Nanobody mutations against a HutD-family protein

The target is a HutD-family protein from Alphaproteobacteria, and the sequence used may be just one domain of it.

Target sequence: MSGLLLRAADRAWTAWKNGGGETATVALFPEGAGLSDFDWRVSIARVDGDGPFSAFPGIDRTLTVLSGGSMALNGHVLTPDSAPFAFDGGEAVQAVVSGGPVHDLNVMTRRGRFTHSVARVRGPVALGGVPAVRLLLALDSGYRGLGVWDALLVGPEEVATVTGDGAGLLVVISGV

Starting nanobody (VHH), 112 residues: EVQLVESGGGLVQAGGSLRLSCVASGITGGLYAAAWYRQPPGNERDWVATILTDEPEYADSVKGRFTVSRDNAKNTLYLQMNSLEPEDTATYYCWDQQRQIWGQGTLVTVSS

A model of the two together, with the target as the first chain:
Amino acid sequence: MSGLLLRAADRAWTAWKNGGGETATVALFPEGAGLSDFDWRVSIARVDGDGPFSAFPGIDRTLTVLSGGSMALNGHVLTPDSAPFAFDGGEAVQAVVSGGPVHDLNVMTRRGRFTHSVARVRGPVALGGVPAVRLLLALDSGYRGLGVWDALLVGPEEVATVTGDGAGLLVVISGV
Amino acid sequence: EVQLVESGGGLVQAGGSLRLSCVASGITGGLYAAAWYRQPPGNERDWVATILTDEPEYADSVKGRFTVSRDNAKNTLYLQMNSLEPEDTATYYCWDQQRQIWGQGTLVTVSS
């Protein structure tokens, strides 16, 4: 099988110092990078309540609510049905959580080195065949071989096809 | 610059049929991973059908009534819609999955 299968059950969750949530890295580049020197990063966070987000100067960020209640980012309301929301990662953001904790997917790319797009998809997905990193995050169990929040990461020189009537988030990360 | 242009929408009576087309320009390599979505008035965009190479998949609400196909020679994606119901009223969008590019949409109105 082409690509790297990233199981939800294998993720390491790190609690935030303020106690307001936790984050797990899904994938990042380059391998071994930290929060100050990644070129791109895909992560899932659980946000338990209101509070500020960490700022990431020079980073373009897209946030998509995966489950739970709603979250307003500087008054812009997001739910699990909302489109992926792009913003400047260096921007000061206050989050307000309603209707219980929220899980969200974050895609971050370093401006000037990488760009990204995030789209909600249904049905079969072709990954690869273009000079870009592709990642499919499963949102349900409809994709063959993927459970909820499992991901398949496909590098720019690889190809894979994911079959089934699934719902997912398709992430494309391209070099500049 | 890749552009997708949908056509074939219009007003049709319930039980009728329409065939939508999506013509791609400015691409090389064709529309091998492509989909139809629709947006009912005042609602979110809903998935209708995806075709991957020659393998289609459909939303439950349209199975048996809609057929997605493509003509590689014309870089065109089709949606044949039969047995149309008022609930099918929406703007229909073509989506290039590989390039994540949307068309501008074509309006389908199904009257009872």
């Amino acid at each position: 099988m082409s690509g790297l299968l990233l199981r939800a059950a294998d993720r390491a969750w790190t609690a935030w110092k303020n106690g307001g949530g936790e984050t797990a890295t899904v994938a990042l580049f380059p391998e071994g990078a930290g929060l100050s020197d990644f070129d791109w990063r895909v992560s899932i966070a659980r946000v338990d309540g209101d509070g500020p987000f960490s700022a990431f100067p020079g980073i373009d960020r897209t946030l998509t609510v995966l489950s739970g209640g709603s979250m307003a980012l500087n008054g812009h309301v997001l739910t699990p049905d909302s489109a992926p929301f792009a913003f400047d990662g260096g921007e000061a953001v206050q989050a307000v959580v309603s209707g219980g904790p929220v899980h969200d997917l974050n895609v971050m790319t370093r401006r000037g080195r990488f760009t990204h797009s995030v789209a909600r998809v249904r049905g079969p997905v072709a990954l690869g065949g273009v000079p870009a990193v592709r990642l499919l995050l499963a949102l349900d169990s409809g994709y063959r071989g993927l459970g909820v929040w499992d991901a398949l990461l496909v590098g720019p020189e690889e190809v894979a096809t994911v079959t089934g009537d699934g719902a997912g988030l398709l992430v494309v990360i391209s070099g500049v | 610059e890749v552009q997708l242009v949908e056509s074939g929408g219009g007003l049709v009576q319930a039980g009728g049929s329409l065939r939508l087309s999506c013509v791609a320009s400015g691409i090389t390599g064709g529309l091998y991973a492509a989909a139809w979505y629709r947006q009912p008035p005042g609602n979110e965009r809903d998935w209708v059908a995806t075709i991957l190479t020659d393998e289609p998949e459909y939303a439950d609400s349209v199975k048996g009534r809609f057929t997605v196909s493509r003509d590689n020679a014309k870089n065109t994606l089709y949606l044949q819609m039969n047995s149309l119901e008022p609930e099918d009223t929406a703007t229909y969008y073509c989506w290039d999955q590989q390039r994540q590019i949307w068309g501008q949409g074509t309006l389908v109105t199904v009257s009872s």

The site centres on two target strands, S117 to R122 and V125 to L127, joined by a turn at G123 and P124. Nearby lie R134, L170, V172 and a loop carrying D165. Numbering runs sequentially along each chain, without an antibody scheme. All structures and binding outcomes here come from computation, and none from experiment.

At the start, the binder's framework residues Y37 and W47 and its CDR2 residue T50 hydrogen-bond to the backbone of target R122. Binder L52 and E57 lie against the turn, while W95, Q97, Q98 and Q100 supply the CDR3 contacts. Each round makes one mutation in the working design, the best so far, and is judged against it.

1. What follows from L to K at position 52, in CDR2? The mutation is predicted to be very harmful. Leucine rests on target P124, V125 and A126, whereas the lysine variant cannot be placed on the target with confidence. A long, charged side chain probably suits this nonpolar patch poorly. L52 stays.

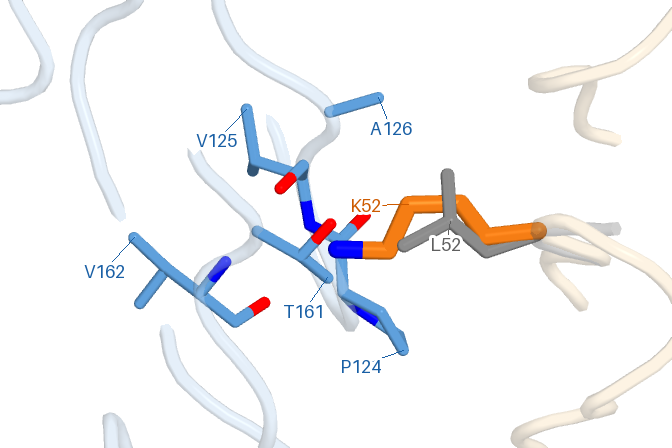
L to K at position 52, overlaid on the earlier pose near target P124, V125 and A126, with the old side chain gray, the new one orange and target residues blue. The close-ups each come from a single predicted structure, whose polar contacts are dashed; the text goes by what most predictions agree on, which may be fewer bonds.

2. How does Q to Y at position 100, in CDR3, fare? The predicted effect is negative. Glutamine hydrogen-bonds to target S117 and the backbone of L170. Tyrosine makes neither bond, instead leaning on V130, R134, L170 and V172, and binder T50 loses its bond to target R122. The broader packing apparently fails to repay the lost polar contacts, so Q100 is kept.

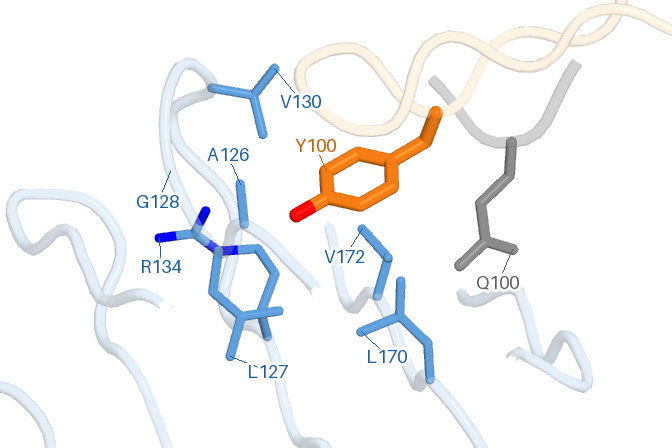
Q to Y at position 100, with target V130, R134, L170 and V172.

3. What does E to Y at position 57, in CDR2, do? It is predicted to be neutral. Glutamate touches target P124 and sits near the like charge of D165. Tyrosine removes that pairing and contacts P124 and T163, but binder T50 loses its bond to target R122, and binder W95 leaves A119. Gains and losses may cancel. The working design is unchanged.

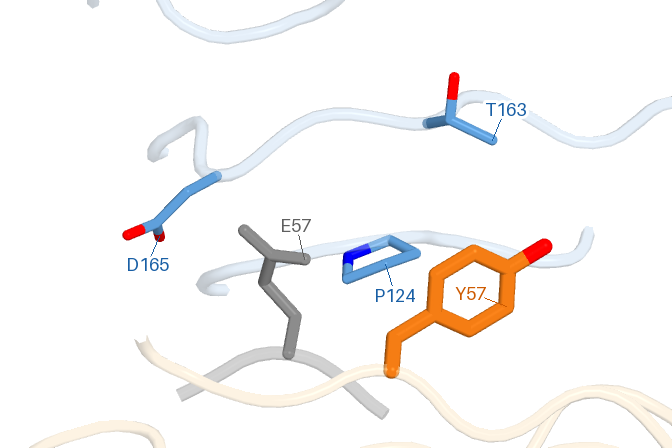
E to Y at position 57, with target P124, T163 and D165.

4. What about T to D at position 50, in CDR2? This is predicted to be strongly deleterious. Threonine bonds to the backbone of target R122 and packs against P124, but aspartate yields no reliable model of the complex. Although R122 is positively charged, the contact is with its backbone, and a carboxylate is probably costly to bury there. T50 remains.

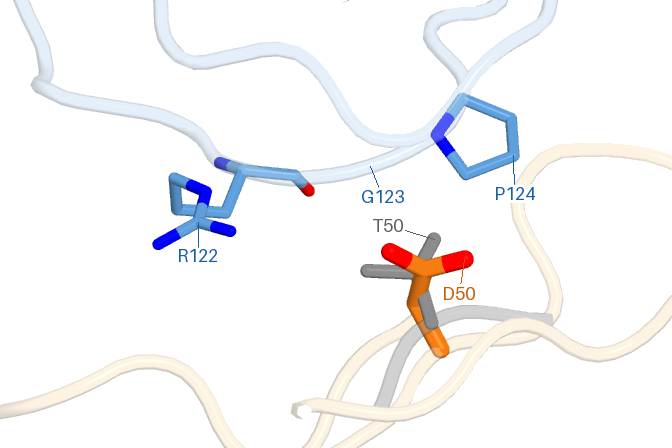
T to D at position 50, overlaid on the earlier pose near target R122, G123 and P124.

5. How does L to T at position 52 compare? The predicted effect is large and positive. Threonine keeps leucine's contacts with target P124, V125 and A126. Elsewhere, binder E57 reaches target G164, binder Q100 reaches A119, and binder W47 and D60 are no longer close to D165, which removes a like-charge pairing for D60. The shorter side chain may let the binder settle more comfortably. T52 enters the working design.

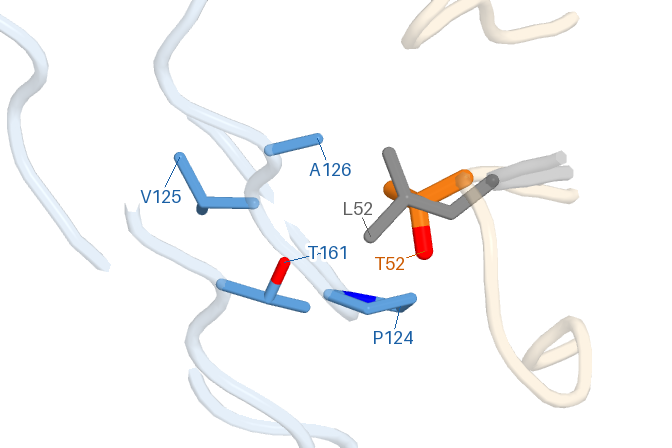
L to T at position 52, with target P124, V125 and A126.

6. What is the effect of E to R at position 57? It is predicted to be harmful. Arginine touches target P124, G164 and D165, as glutamate does, and turns the like-charge pairing with D165 into a salt bridge. The only listed loss is binder W47's contact with target G123, which hardly explains the result. A new salt bridge does not guarantee a better prediction, and E57 stays.

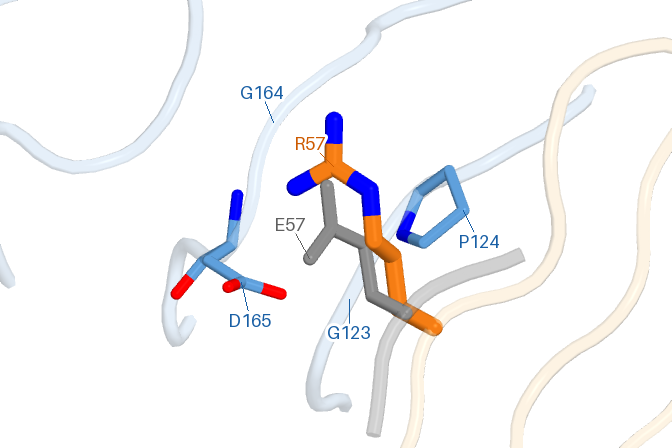
E to R at position 57, with target P124, G164 and D165.

7. What happens with T to G at position 52? A strongly negative effect is predicted. Threonine covers target P124, V125 and A126, while the glycine variant finds no dependable binding pose. Removing the side chain presumably leaves the patch bare and may loosen CDR2, so there is a limit to useful shrinking. T52 is retained.

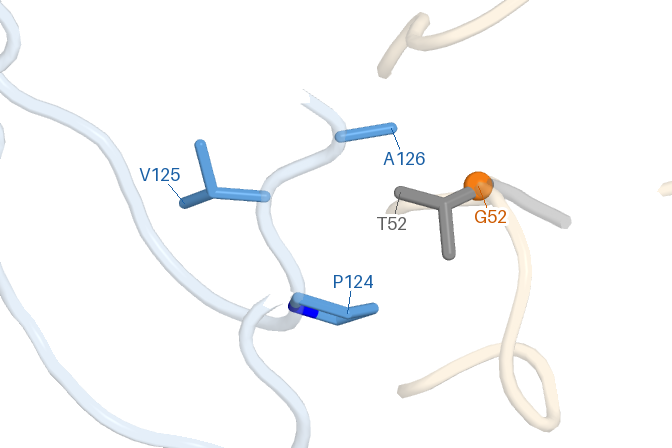
T to G at position 52, overlaid on the earlier pose near target P124, V125 and A126.

8. What comes of T to I at position 50? The mutation is predicted to be deleterious. Isoleucine still touches target P124 but has no hydroxyl to bond to the backbone of R122. Binder Y37 bonds to that backbone instead, and binder D46 forms a salt bridge with R122, yet binder T52 slips off P124 and V125. The rearrangement seems to cost more than it returns. T50 stays.

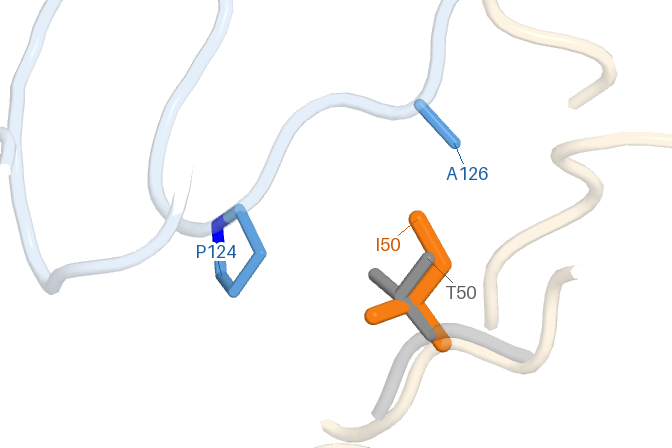
T to I at position 50, with the old binder overlaid on the new pose near target P124 and A126.

9. How does T to V at position 52 turn out? It is predicted to be beneficial. Valine has nearly threonine's shape and touches the same target residues, P124, V125 and A126; a methyl in place of the hydroxyl probably matches them better. Binder E57 gains contact with target G123, and the backbone of binder Q98 bonds to R134, though binder Q100 loses A119 and its bond to L170. V52 is carried forward.

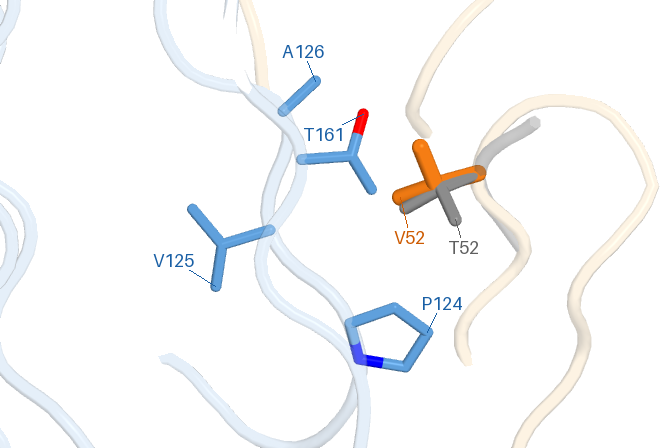
T to V at position 52, with target P124, V125 and A126.

10. With V52 in place, what does E to Y at position 57 do? The predicted effect is strongly negative. Glutamate now lies against target G123, P124, G164 and D165, and tyrosine keeps only P124. Binder V52 also loses V125 and A126. This mutation was predicted to be harmless in round 3, perhaps because E57 then had less contact to lose. It is not adopted.

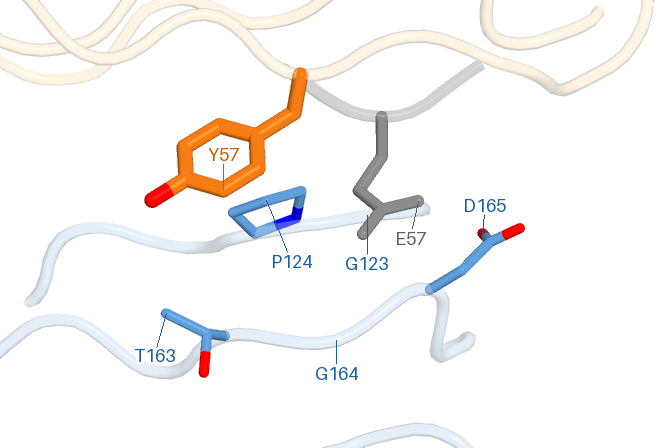
E to Y at position 57, with target G123, P124, T163, G164 and D165.

11. What follows from Y to D at position 32, in CDR1? It is predicted to be harmless, with no clear gain. Tyrosine touches target A126, while aspartate makes no lasting contact with the target. That contact seems to contribute little in this design. The working design keeps Y32.

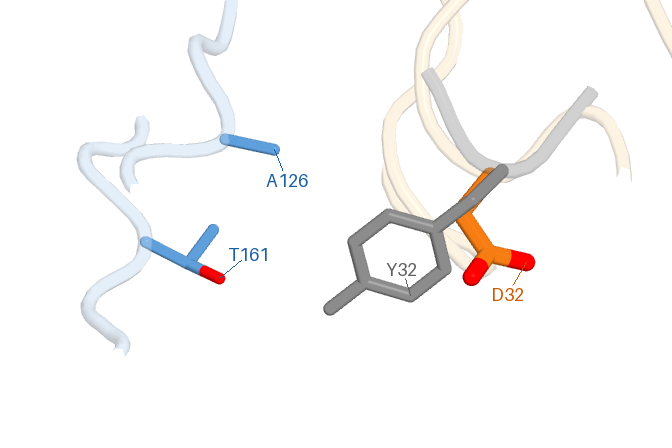
Y to D at position 32, with target A126 and T161.

12. How does Q to Y at position 97, in CDR3, fare? This mutation is predicted to be highly deleterious. Glutamine hydrogen-bonds to the backbone of target P124 and A126 and lies against V125 and L170. With tyrosine, the modelled complex is uncertain. An amide can both donate and accept hydrogen bonds along a strand edge, an arrangement that a bulky ring probably cannot copy. Q97 stays.

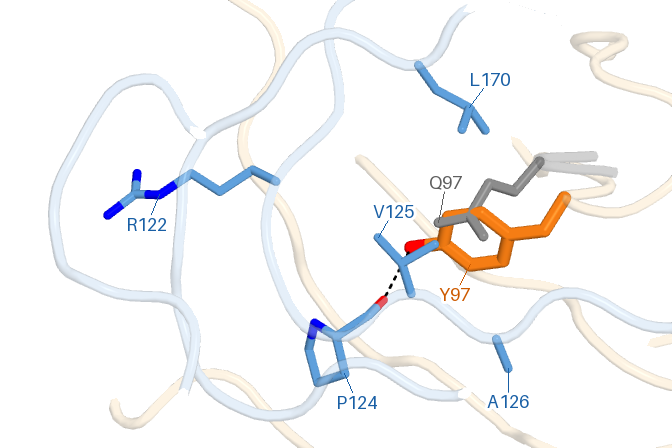
Q to Y at position 97, with target P124, V125, A126 and L170.

13. What about Y to F at position 32? The prediction is neutral. Phenylalanine rests on target A126 just as tyrosine does, suggesting that the hydroxyl adds little here. With nothing gained, Y32 remains.

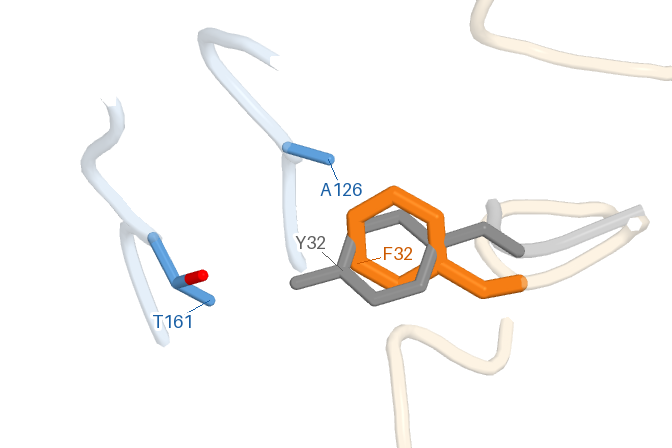
Y to F at position 32, with target A126 and T161.

14. What does Q to H at position 97 do? It is predicted to be very harmful. Glutamine's bonds to the backbone of target P124 and A126 give way to a complex that cannot be modelled with confidence. Histidine can also donate and accept hydrogen bonds, so polarity alone appears insufficient; glutamine's reach and geometry probably matter. Q97 is kept.

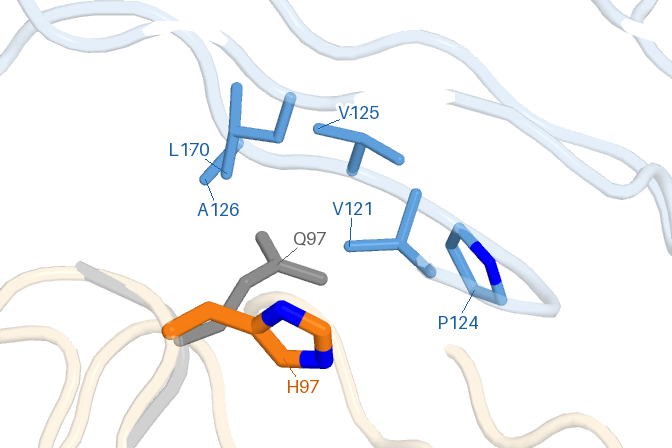
Q to H at position 97, overlaid on the earlier pose near target P124, V125, A126 and L170.

15. How does E to H at position 57 compare? A large negative effect is predicted. Histidine keeps glutamate's contacts with target G123, P124, G164 and D165 without the like charge, and binder Q100 regains its bond to the backbone of L170. These contacts do not account for the drop. E57 stays.

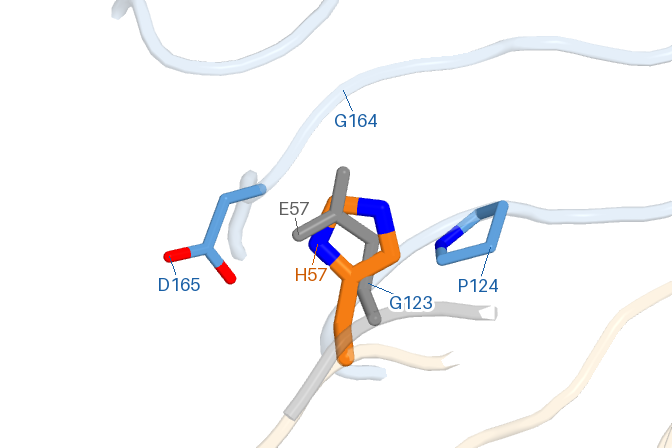
E to H at position 57, with target G123, P124, G164 and D165.

16. What happens with T to I at position 50, now alongside V52? It is predicted to be strongly deleterious, more so than in round 8. Threonine bonds to the backbone of target R122 and touches P124, whereas isoleucine this time gives no trustworthy pose. The missing hydroxyl and added bulk are again plausible causes. T50 is retained.

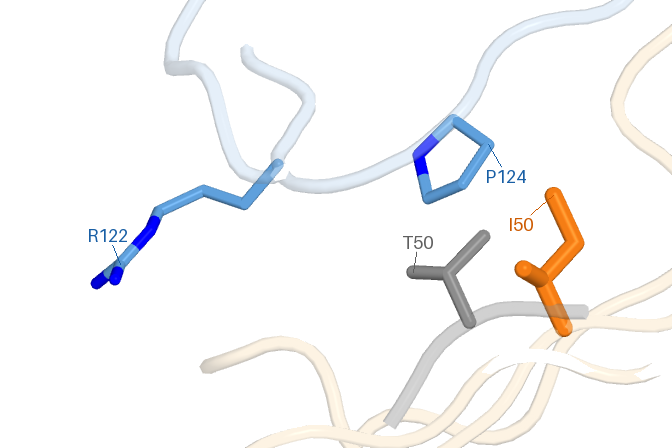
T to I at position 50, with target R122 and P124.

17. What comes of T to L at position 50? The predicted effect is sharply negative. Leucine cannot supply threonine's side-chain hydrogen bond at target R122, and no convincing complex emerges. Taken with aspartate and isoleucine, this suggests that the position needs a small, uncharged polar group. The working design is unchanged.

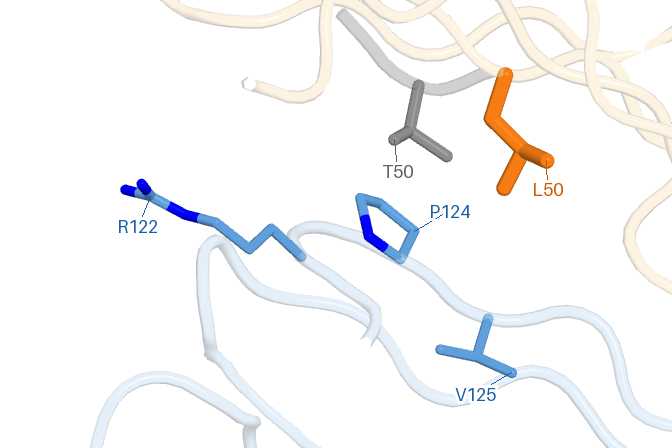
T to L at position 50, with target R122, P124 and V125.

18. What is the effect of A to G at position 33, in CDR1? It is predicted to be helpful. Both residues only graze target A126, but the neighbouring binder Y32 now extends its contact to target L127, G128 and G129. The backbone of binder Q98 loses its bond to R134. The benefit is probably indirect, with glycine giving CDR1 the room or flexibility to lay Y32 along the target. G33 is adopted.

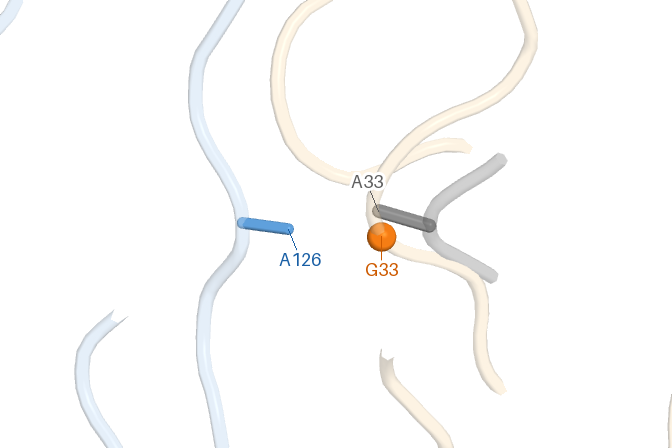
A to G at position 33, with target A126.

The best design overall carries A to G at position 33 and L to V at position 52. It is predicted to bind far better than the start, with a confidently modelled interface.

Final sequence: EVQLVESGGGLVQAGGSLRLSCVASGITGGLYGAAWYRQPPGNERDWVATIVTDEPEYADSVKGRFTVSRDNAKNTLYLQMNSLEPEDTATYYCWDQQRQIWGQGTLVTVSS

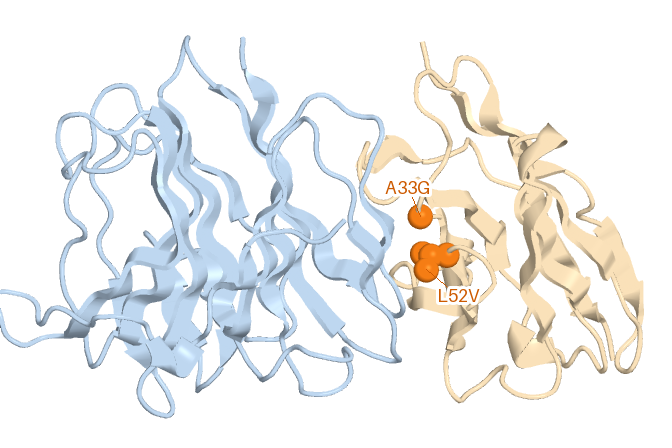
The whole final complex, with the target pale blue, the binder pale orange and the side chains that differ from the start as orange spheres.

The predictions favor a binder that follows the target from R122 to A126 and hydrogen-bonds to its backbone. Binder T50 and Q97 provide those bonds, and every replacement tried is predicted to be harmful. Position 50 appears to need a small hydroxyl-bearing side chain, and position 97 a flexible amide. At position 52, a compact branched residue suits target P124, V125 and A126, with valine ahead of threonine and both ahead of leucine. Lysine and glycine are to be avoided there.

Around this core, the predictions favor glutamine over tyrosine at binder position 100, facing target S117 and L170. They also favor keeping binder E57 despite its closeness to target D165, since arginine, histidine and tyrosine bring no improvement. Binder W47 on target R122 and W95 on A119 and V121 add packing, though neither was mutated. In CDR1, glycine is preferred to alanine at position 33, apparently helping Y32 cover target A126 to G129; the tolerance of position 32 was tested only before that change. Overall, the predictions favor a close fit and preserved backbone hydrogen bonds over added bulk or simple charge matching.